The target is a protein-tyrosine-phosphatase from Enterobacteriaceae.

Target sequence: MKGHYNAILVVCTGNICRSPAGERILRSCLPEMTVDSAGISALSGECADPVILQTARNYGFSLEGHIARQLTPAMCREYDLILTMEKNHIEAVTRMAMEARGKTFLFGYWLQQLEIADPYRRGREISDLIFKQLLSSAEEWVKVFQQIE

Starting minibinder: QKPPYTLESEALFDKASAVAYRLVMKARAGDTDYAADKAEFERLERQMKRERGQGLRFLSDWYRLYIQ

All structures and binding outcomes here are computed predictions, not measurements.

## Variant 1: L65A

The binder's L65, in helix 3, rests against target M1 and I148. Would L65A tighten or loosen the grip?

Result: Tighten it greatly, the prediction says, making this the current lead. A65 touches target Q147 and I148, and its backbone hydrogen-bonds to Q147. A smaller side chain may let the helix settle closer, outweighing hydrogen bonds lost elsewhere.

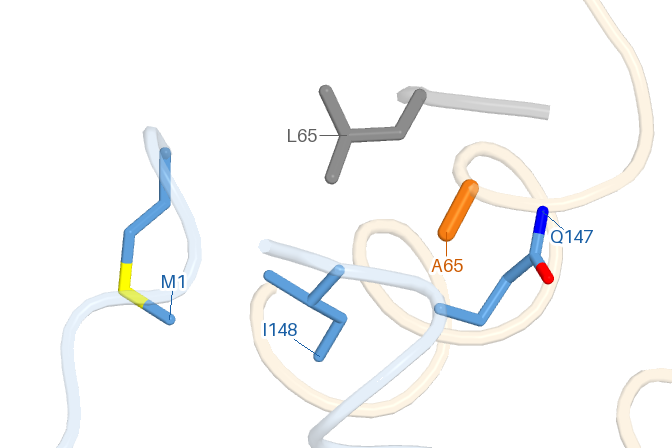
L65A beside target M1, Q147 and I148, with the old side chain gray, the new one orange and target residues blue. Only one of the repeated predictions is pictured each time, with dashes for its possible hydrogen bonds; the text counts only contacts that most of the models share.

## Variant 2: E10R

In helix 1, binder E10 forms a salt bridge with target R101. How does E10R compare with the current lead?

Result: It probably underperforms by a wide margin. R10 bridges to target E91 instead, but a positive charge near R101 may cost more than that returns.

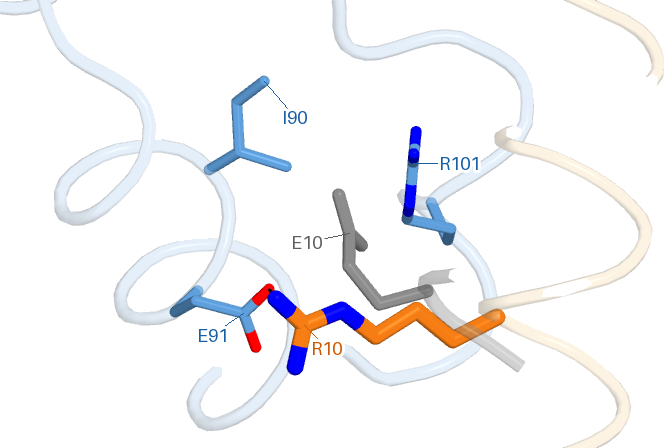
E10R near target E91 and R101.

## Variant 3: W62L

Binder W62, in helix 3, hydrogen-bonds to target Y5 and contacts L81, F105, Y109, W110, W141 and V144. Would W62L make the binder better?

Result: Probably, yes, and the swap is kept. L62 touches only target W110 and I148, but binder F58 now reaches target W141 and I148. Removing the bulky ring may let this neighbor seat better.

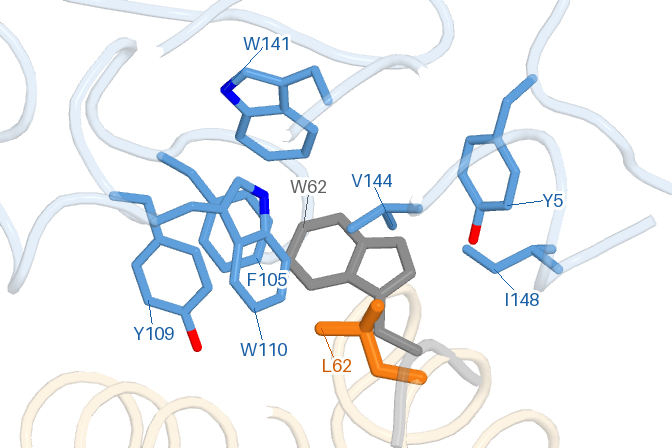
W62L among target F105, W110, W141 and I148.

## Variant 4: R28Y and Y66D

Binder R28, in helix 1, pairs with target E140, while Y66, in helix 3, leans on target Q147. Do R28Y and Y66D affect binding at all?

Result: Yes, predicted binding weakens sharply. Y28 trades the salt bridge for contact with Q147, which D66 hardly reaches, and binder A65 loses its hold there. Either swap could be responsible.

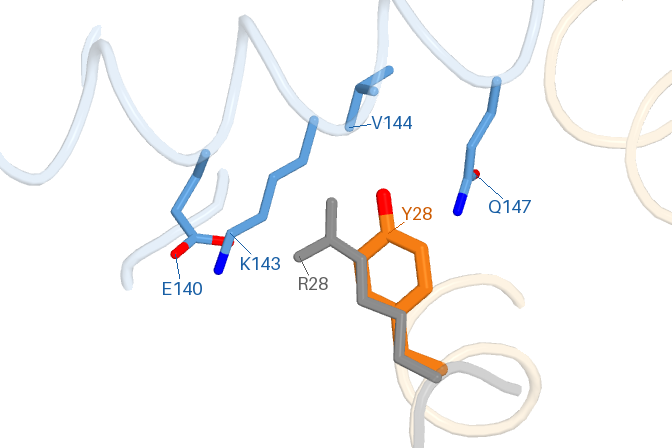
R28Y near target E140 and Q147.

## Variant 5: L62F

Binder L62 sits against target W110 and I148. Which better describes L62F, a stronger binder than the current lead or a weaker one?

Result: A weaker one, as modelled. F62 meets target F105, W110, W141 and V144, but binder F58 loses W141 and I148. Again, a ring here seems to compete with F58.

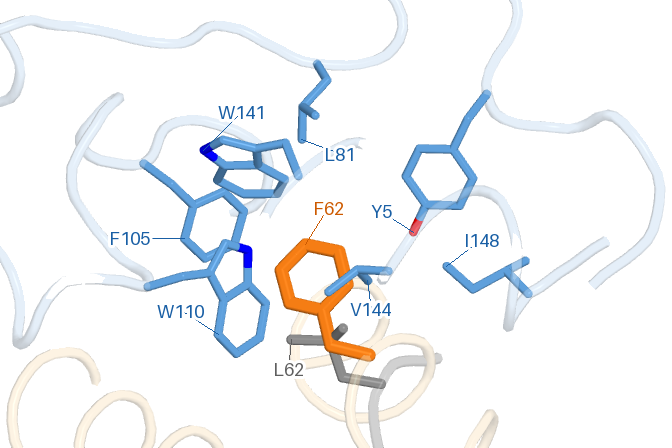
L62F among target F105, W110, W141 and V144.

## Variant 6: A18L and F58I

Binder A18, in helix 1, grazes target Q113, and F58, in helix 3, nestles among target Y5, L81, F105, W141 and I148. Is a variant with A18L and F58I stronger or weaker?

Result: Weaker, by prediction. L18 remains peripheral, while I58 keeps only target Y5 and F105. An underfilled pocket is the likelier cause, though this pair cannot establish that.

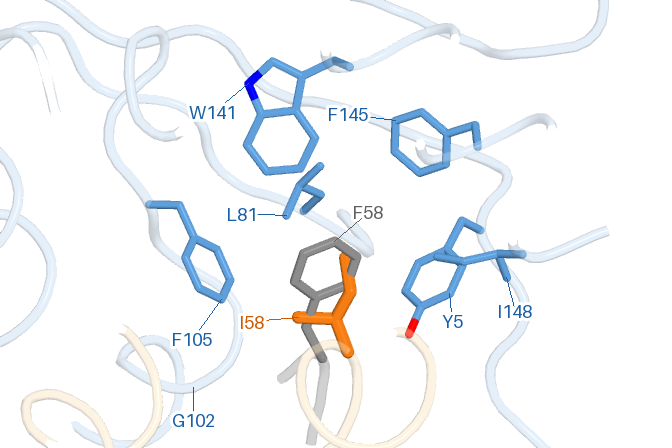
F58I among target Y5, L81, F105, W141 and I148.

## Variant 7: F13I

Binder F13, in helix 1, lies against target R101 and G102. Would F13I tighten or loosen the grip?

Result: Likely neither, in the prediction, so F13 stays. I13 loses G102 but keeps R101, suggesting that another hydrophobic side chain can do this job.

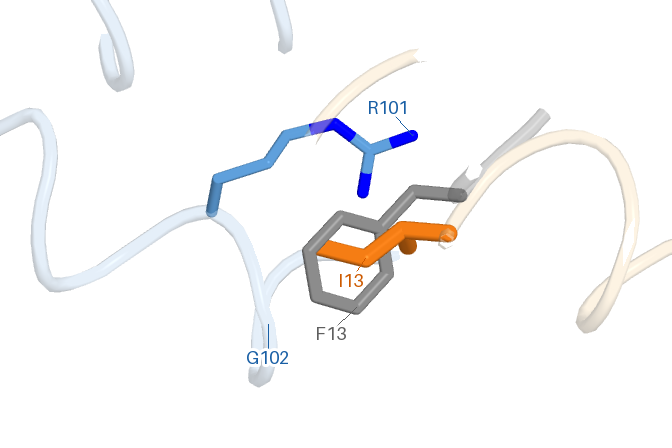
F13I beside target R101 and G102.

## Variant 8: V24D

Binder V24, in helix 1, touches target W110. How does V24D measure up against the current lead?

Result: It probably falls far short. D24 still meets W110, but binder M25 loses that contact and A65 loses its hydrogen bond to target Q147. Shielding a charge from water against tryptophan is probably costly.

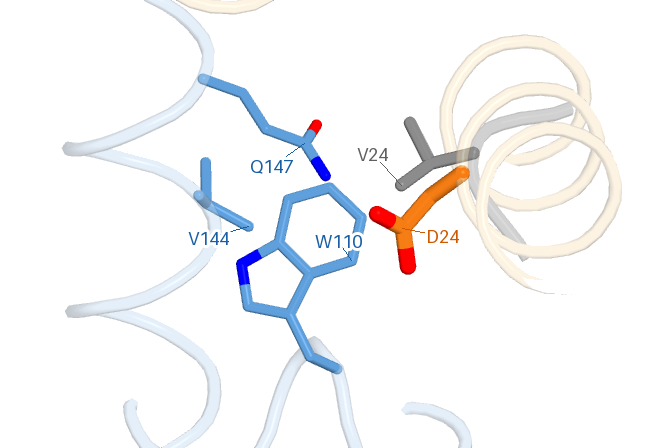
V24D near target W110, V144 and Q147.

## Variant 9: L56Q

Binder L56, in a loop, only brushes target G102. Would L56Q improve the binder?

Result: Probably not; it looks unchanged, and L56 stays. Q56 makes equally little contact, which may be why its polarity hardly matters.

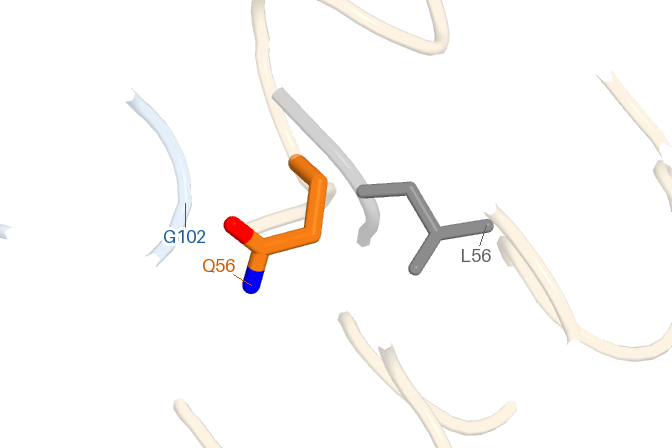
L56Q beside target G102.

## Variant 10: M25F and Y66N

Binder M25, in helix 1, contacts target W110, and Y66 contacts target Q147. Do M25F and Y66N do anything to binding?

Result: Yes, they are predicted to weaken it greatly. F25 retains W110 and N66 hydrogen-bonds to Q147, but binder A65 loses its backbone bond there. Crowding at 25 or losing the ring at 66 could explain the drop.

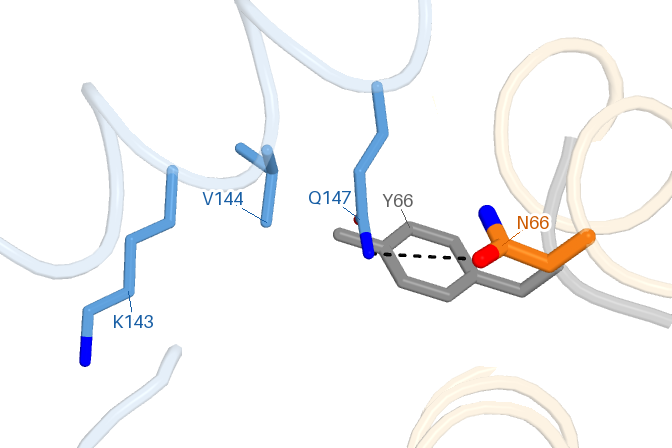
Y66N near target K143, V144 and Q147.

## Variant 11: L62I

Binder L62 still meets target W110 and I148. Is L62I better described as a stronger binder or a weaker one?

Result: Neither; computed binding is about equal, and leucine stays. I62 keeps only W110, so a compact, branched hydrophobe appears sufficient.

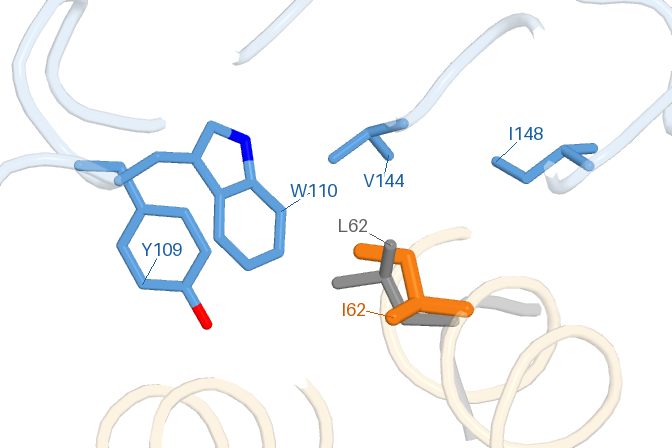
L62I near target W110 and I148.

## Variant 12: L62M and Y66M

Binder L62 contacts target W110 and I148, with Y66 against target Q147. Is the variant carrying L62M and Y66M stronger or weaker than the current lead?

Result: Weaker, in the model. M62 touches target W110 and V144, and M66 keeps Q147, but binder A65 lets go of Q147. Flexible methionines may brace the helix less well, though their effects cannot be separated.

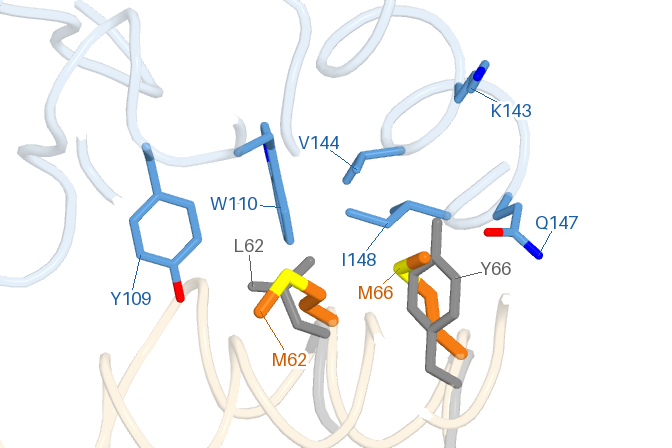
L62M and Y66M near target W110, V144, Q147 and I148.

## Variant 13: F58Y

Binder F58 occupies the pocket lined by target Y5, L81, F105, W141 and I148. Would F58Y tighten or loosen the grip?

Result: Loosen it severely, according to the prediction. Y58 loses W141 and I148. The added hydroxyl probably fits poorly in this greasy space, where it finds no hydrogen-bond partner.

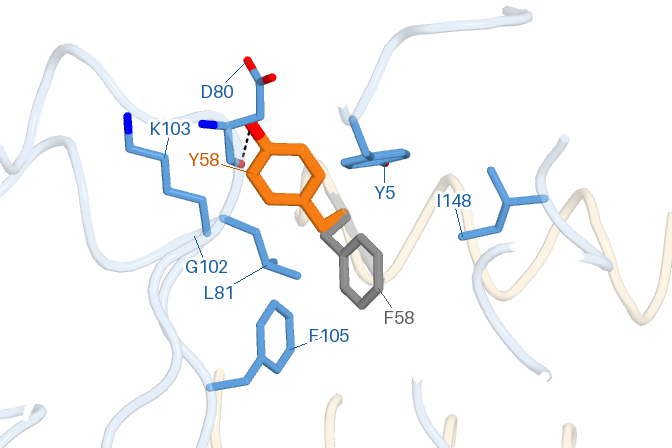
F58Y among target Y5, L81, F105 and I148.

## Variant 14: E10V

In the current lead, binder E10 only skims target T94 and R101, and binder D14 supplies the salt bridge to R101. How does E10V compare?

Result: It probably outperforms the current lead, and replaces it. V10 tucks against target M98 and R101, while binder F13 gains target F105. This spot seems to prefer nonpolar contact to either charge.

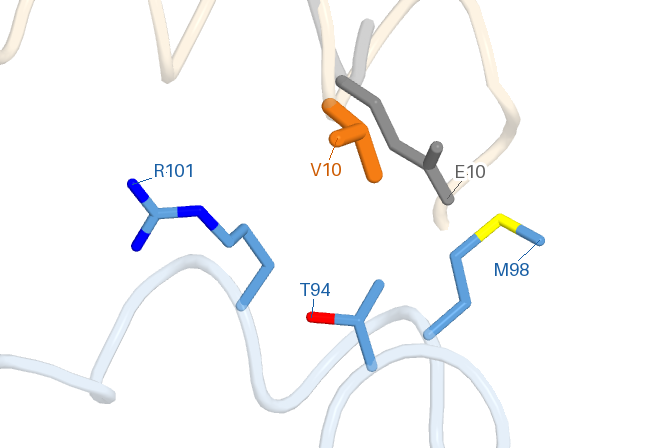
E10V near target T94, M98 and R101, with the old binder laid onto the new pose.

## Variant 15: L7D and S17E

In helix 1, binder L7 rests on target M98, and S17 makes faint contact with target R101, F105 and Y109. Would L7D with S17E make the binder better?

Result: Probably, yes, and both carry forward. D7 scarcely reaches M98, but E17 lies against Y109 and hydrogen-bonds to it, and binder Y21 bonds to that residue's backbone. These gains may explain the improvement, though neither swap is tested alone.

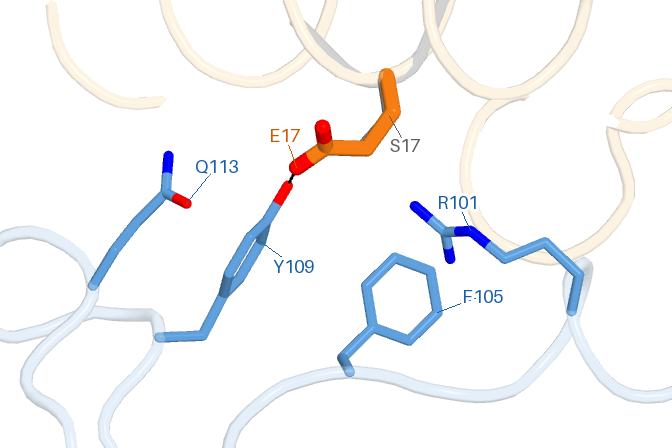
S17E near target R101, F105 and Y109.

## Variant 16: Y66F

Binder Y66 leans on target Q147. Does Y66F change binding at all?

Result: Not really; it is predicted to be neutral, and tyrosine stays. F66 keeps Q147 and adds target V144, suggesting the hydroxyl is dispensable.

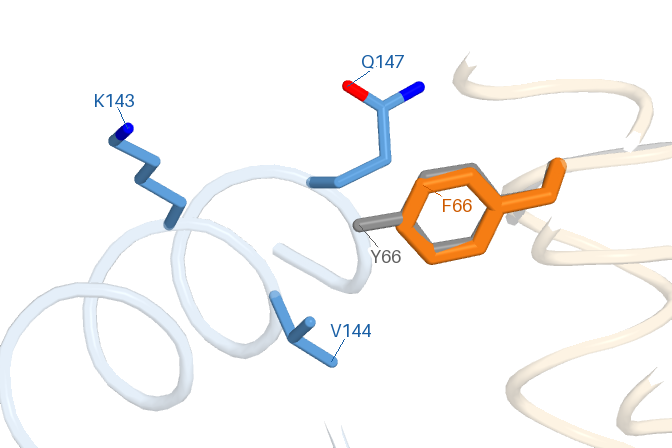
Y66F beside target V144 and Q147.

## Variant 17: L59Y

Binder L59, in helix 3, presses against target F105. Which describes L59Y, a stronger binder or a weaker one?

Result: A much weaker one, as computed. Y59 still touches F105, but binder F13 loses that contact and V10 loses target R101. The larger ring may push helix 1 out of place.

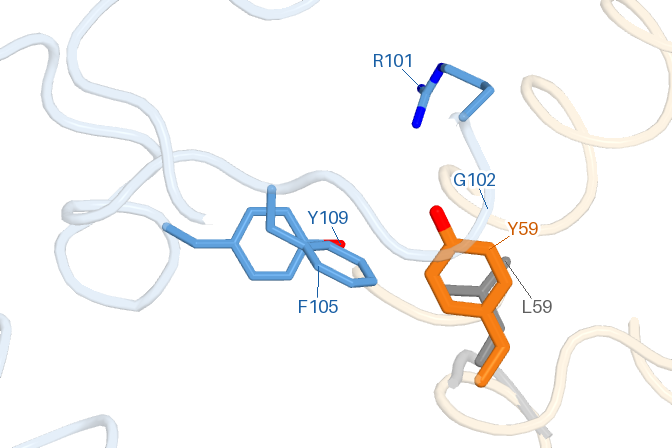
L59Y near target R101, F105 and Y109.

## Variant 18: F58I

Binder F58 remains surrounded by target Y5, L81, F105, W141 and I148. Is F58I alone stronger or weaker than the current lead?

Result: Weaker, the model predicts. I58 again retains only target Y5 and F105. This swap hurts without A18L, probably because isoleucine cannot fill the pocket.

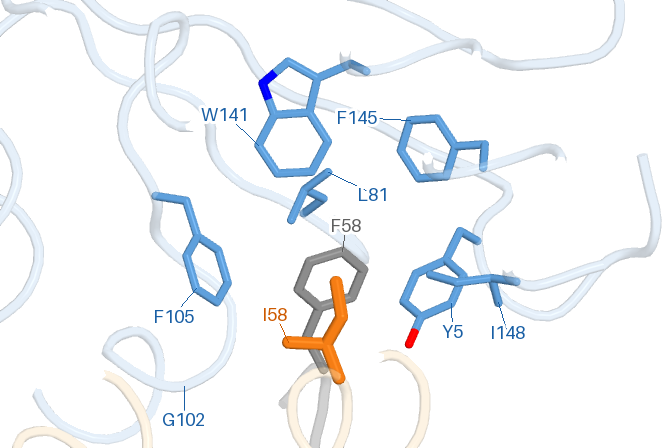
F58I beside target Y5, L81, F105, W141 and I148.

## The final design

The best design is variant 15, which carries L7D, E10V, S17E, W62L and L65A. It ranks far above the start, with a confidently predicted interface.

Final sequence: QKPPYTDESVALFDKAEAVAYRLVMKARAGDTDYAADKAEFERLERQMKRERGQGLRFLSDLYRAYIQ

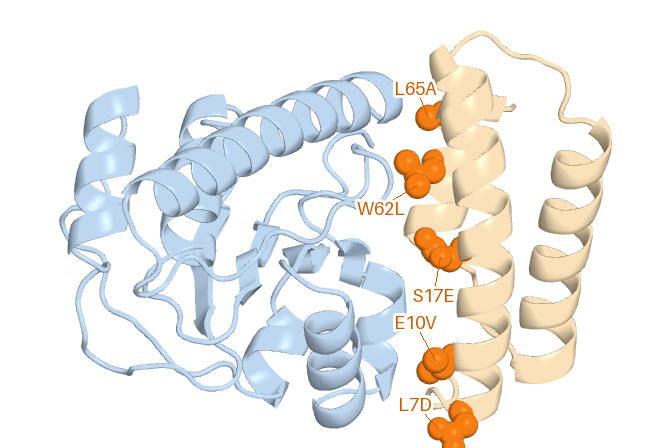
The final complex, with the target pale blue, the binder pale orange and side chains that differ from the start as orange spheres.

## What this target wants

On binder helix 3, the predictions favor phenylalanine at 58, filling the target's pocket around L81, F105 and W141. Its neighbors do best with modest bulk: leucine at 59, leucine or isoleucine at 62, and alanine at 65, whose backbone bonds to target Q147. Tyrosine or phenylalanine suits 66.

On helix 1, they favor hydrophobic side chains at 10 and 13 near target R101, and valine at 24 against target W110. Glutamate at 17, tested only with aspartate at 7, joins binder Y21 in bonding to target Y109. The best model also keeps salt bridges from binder D14 and R28 to target R101 and E140, respectively.

The predictions argue against arginine at binder position 10, aspartate at 24, isoleucine or tyrosine at 58, and aromatic bulk at 59 or 62. Removing the ring at 66 looks risky too, though that evidence comes only from paired swaps. Above all, they favor side chains that leave their neighbors room to fit, even at the cost of their own contacts.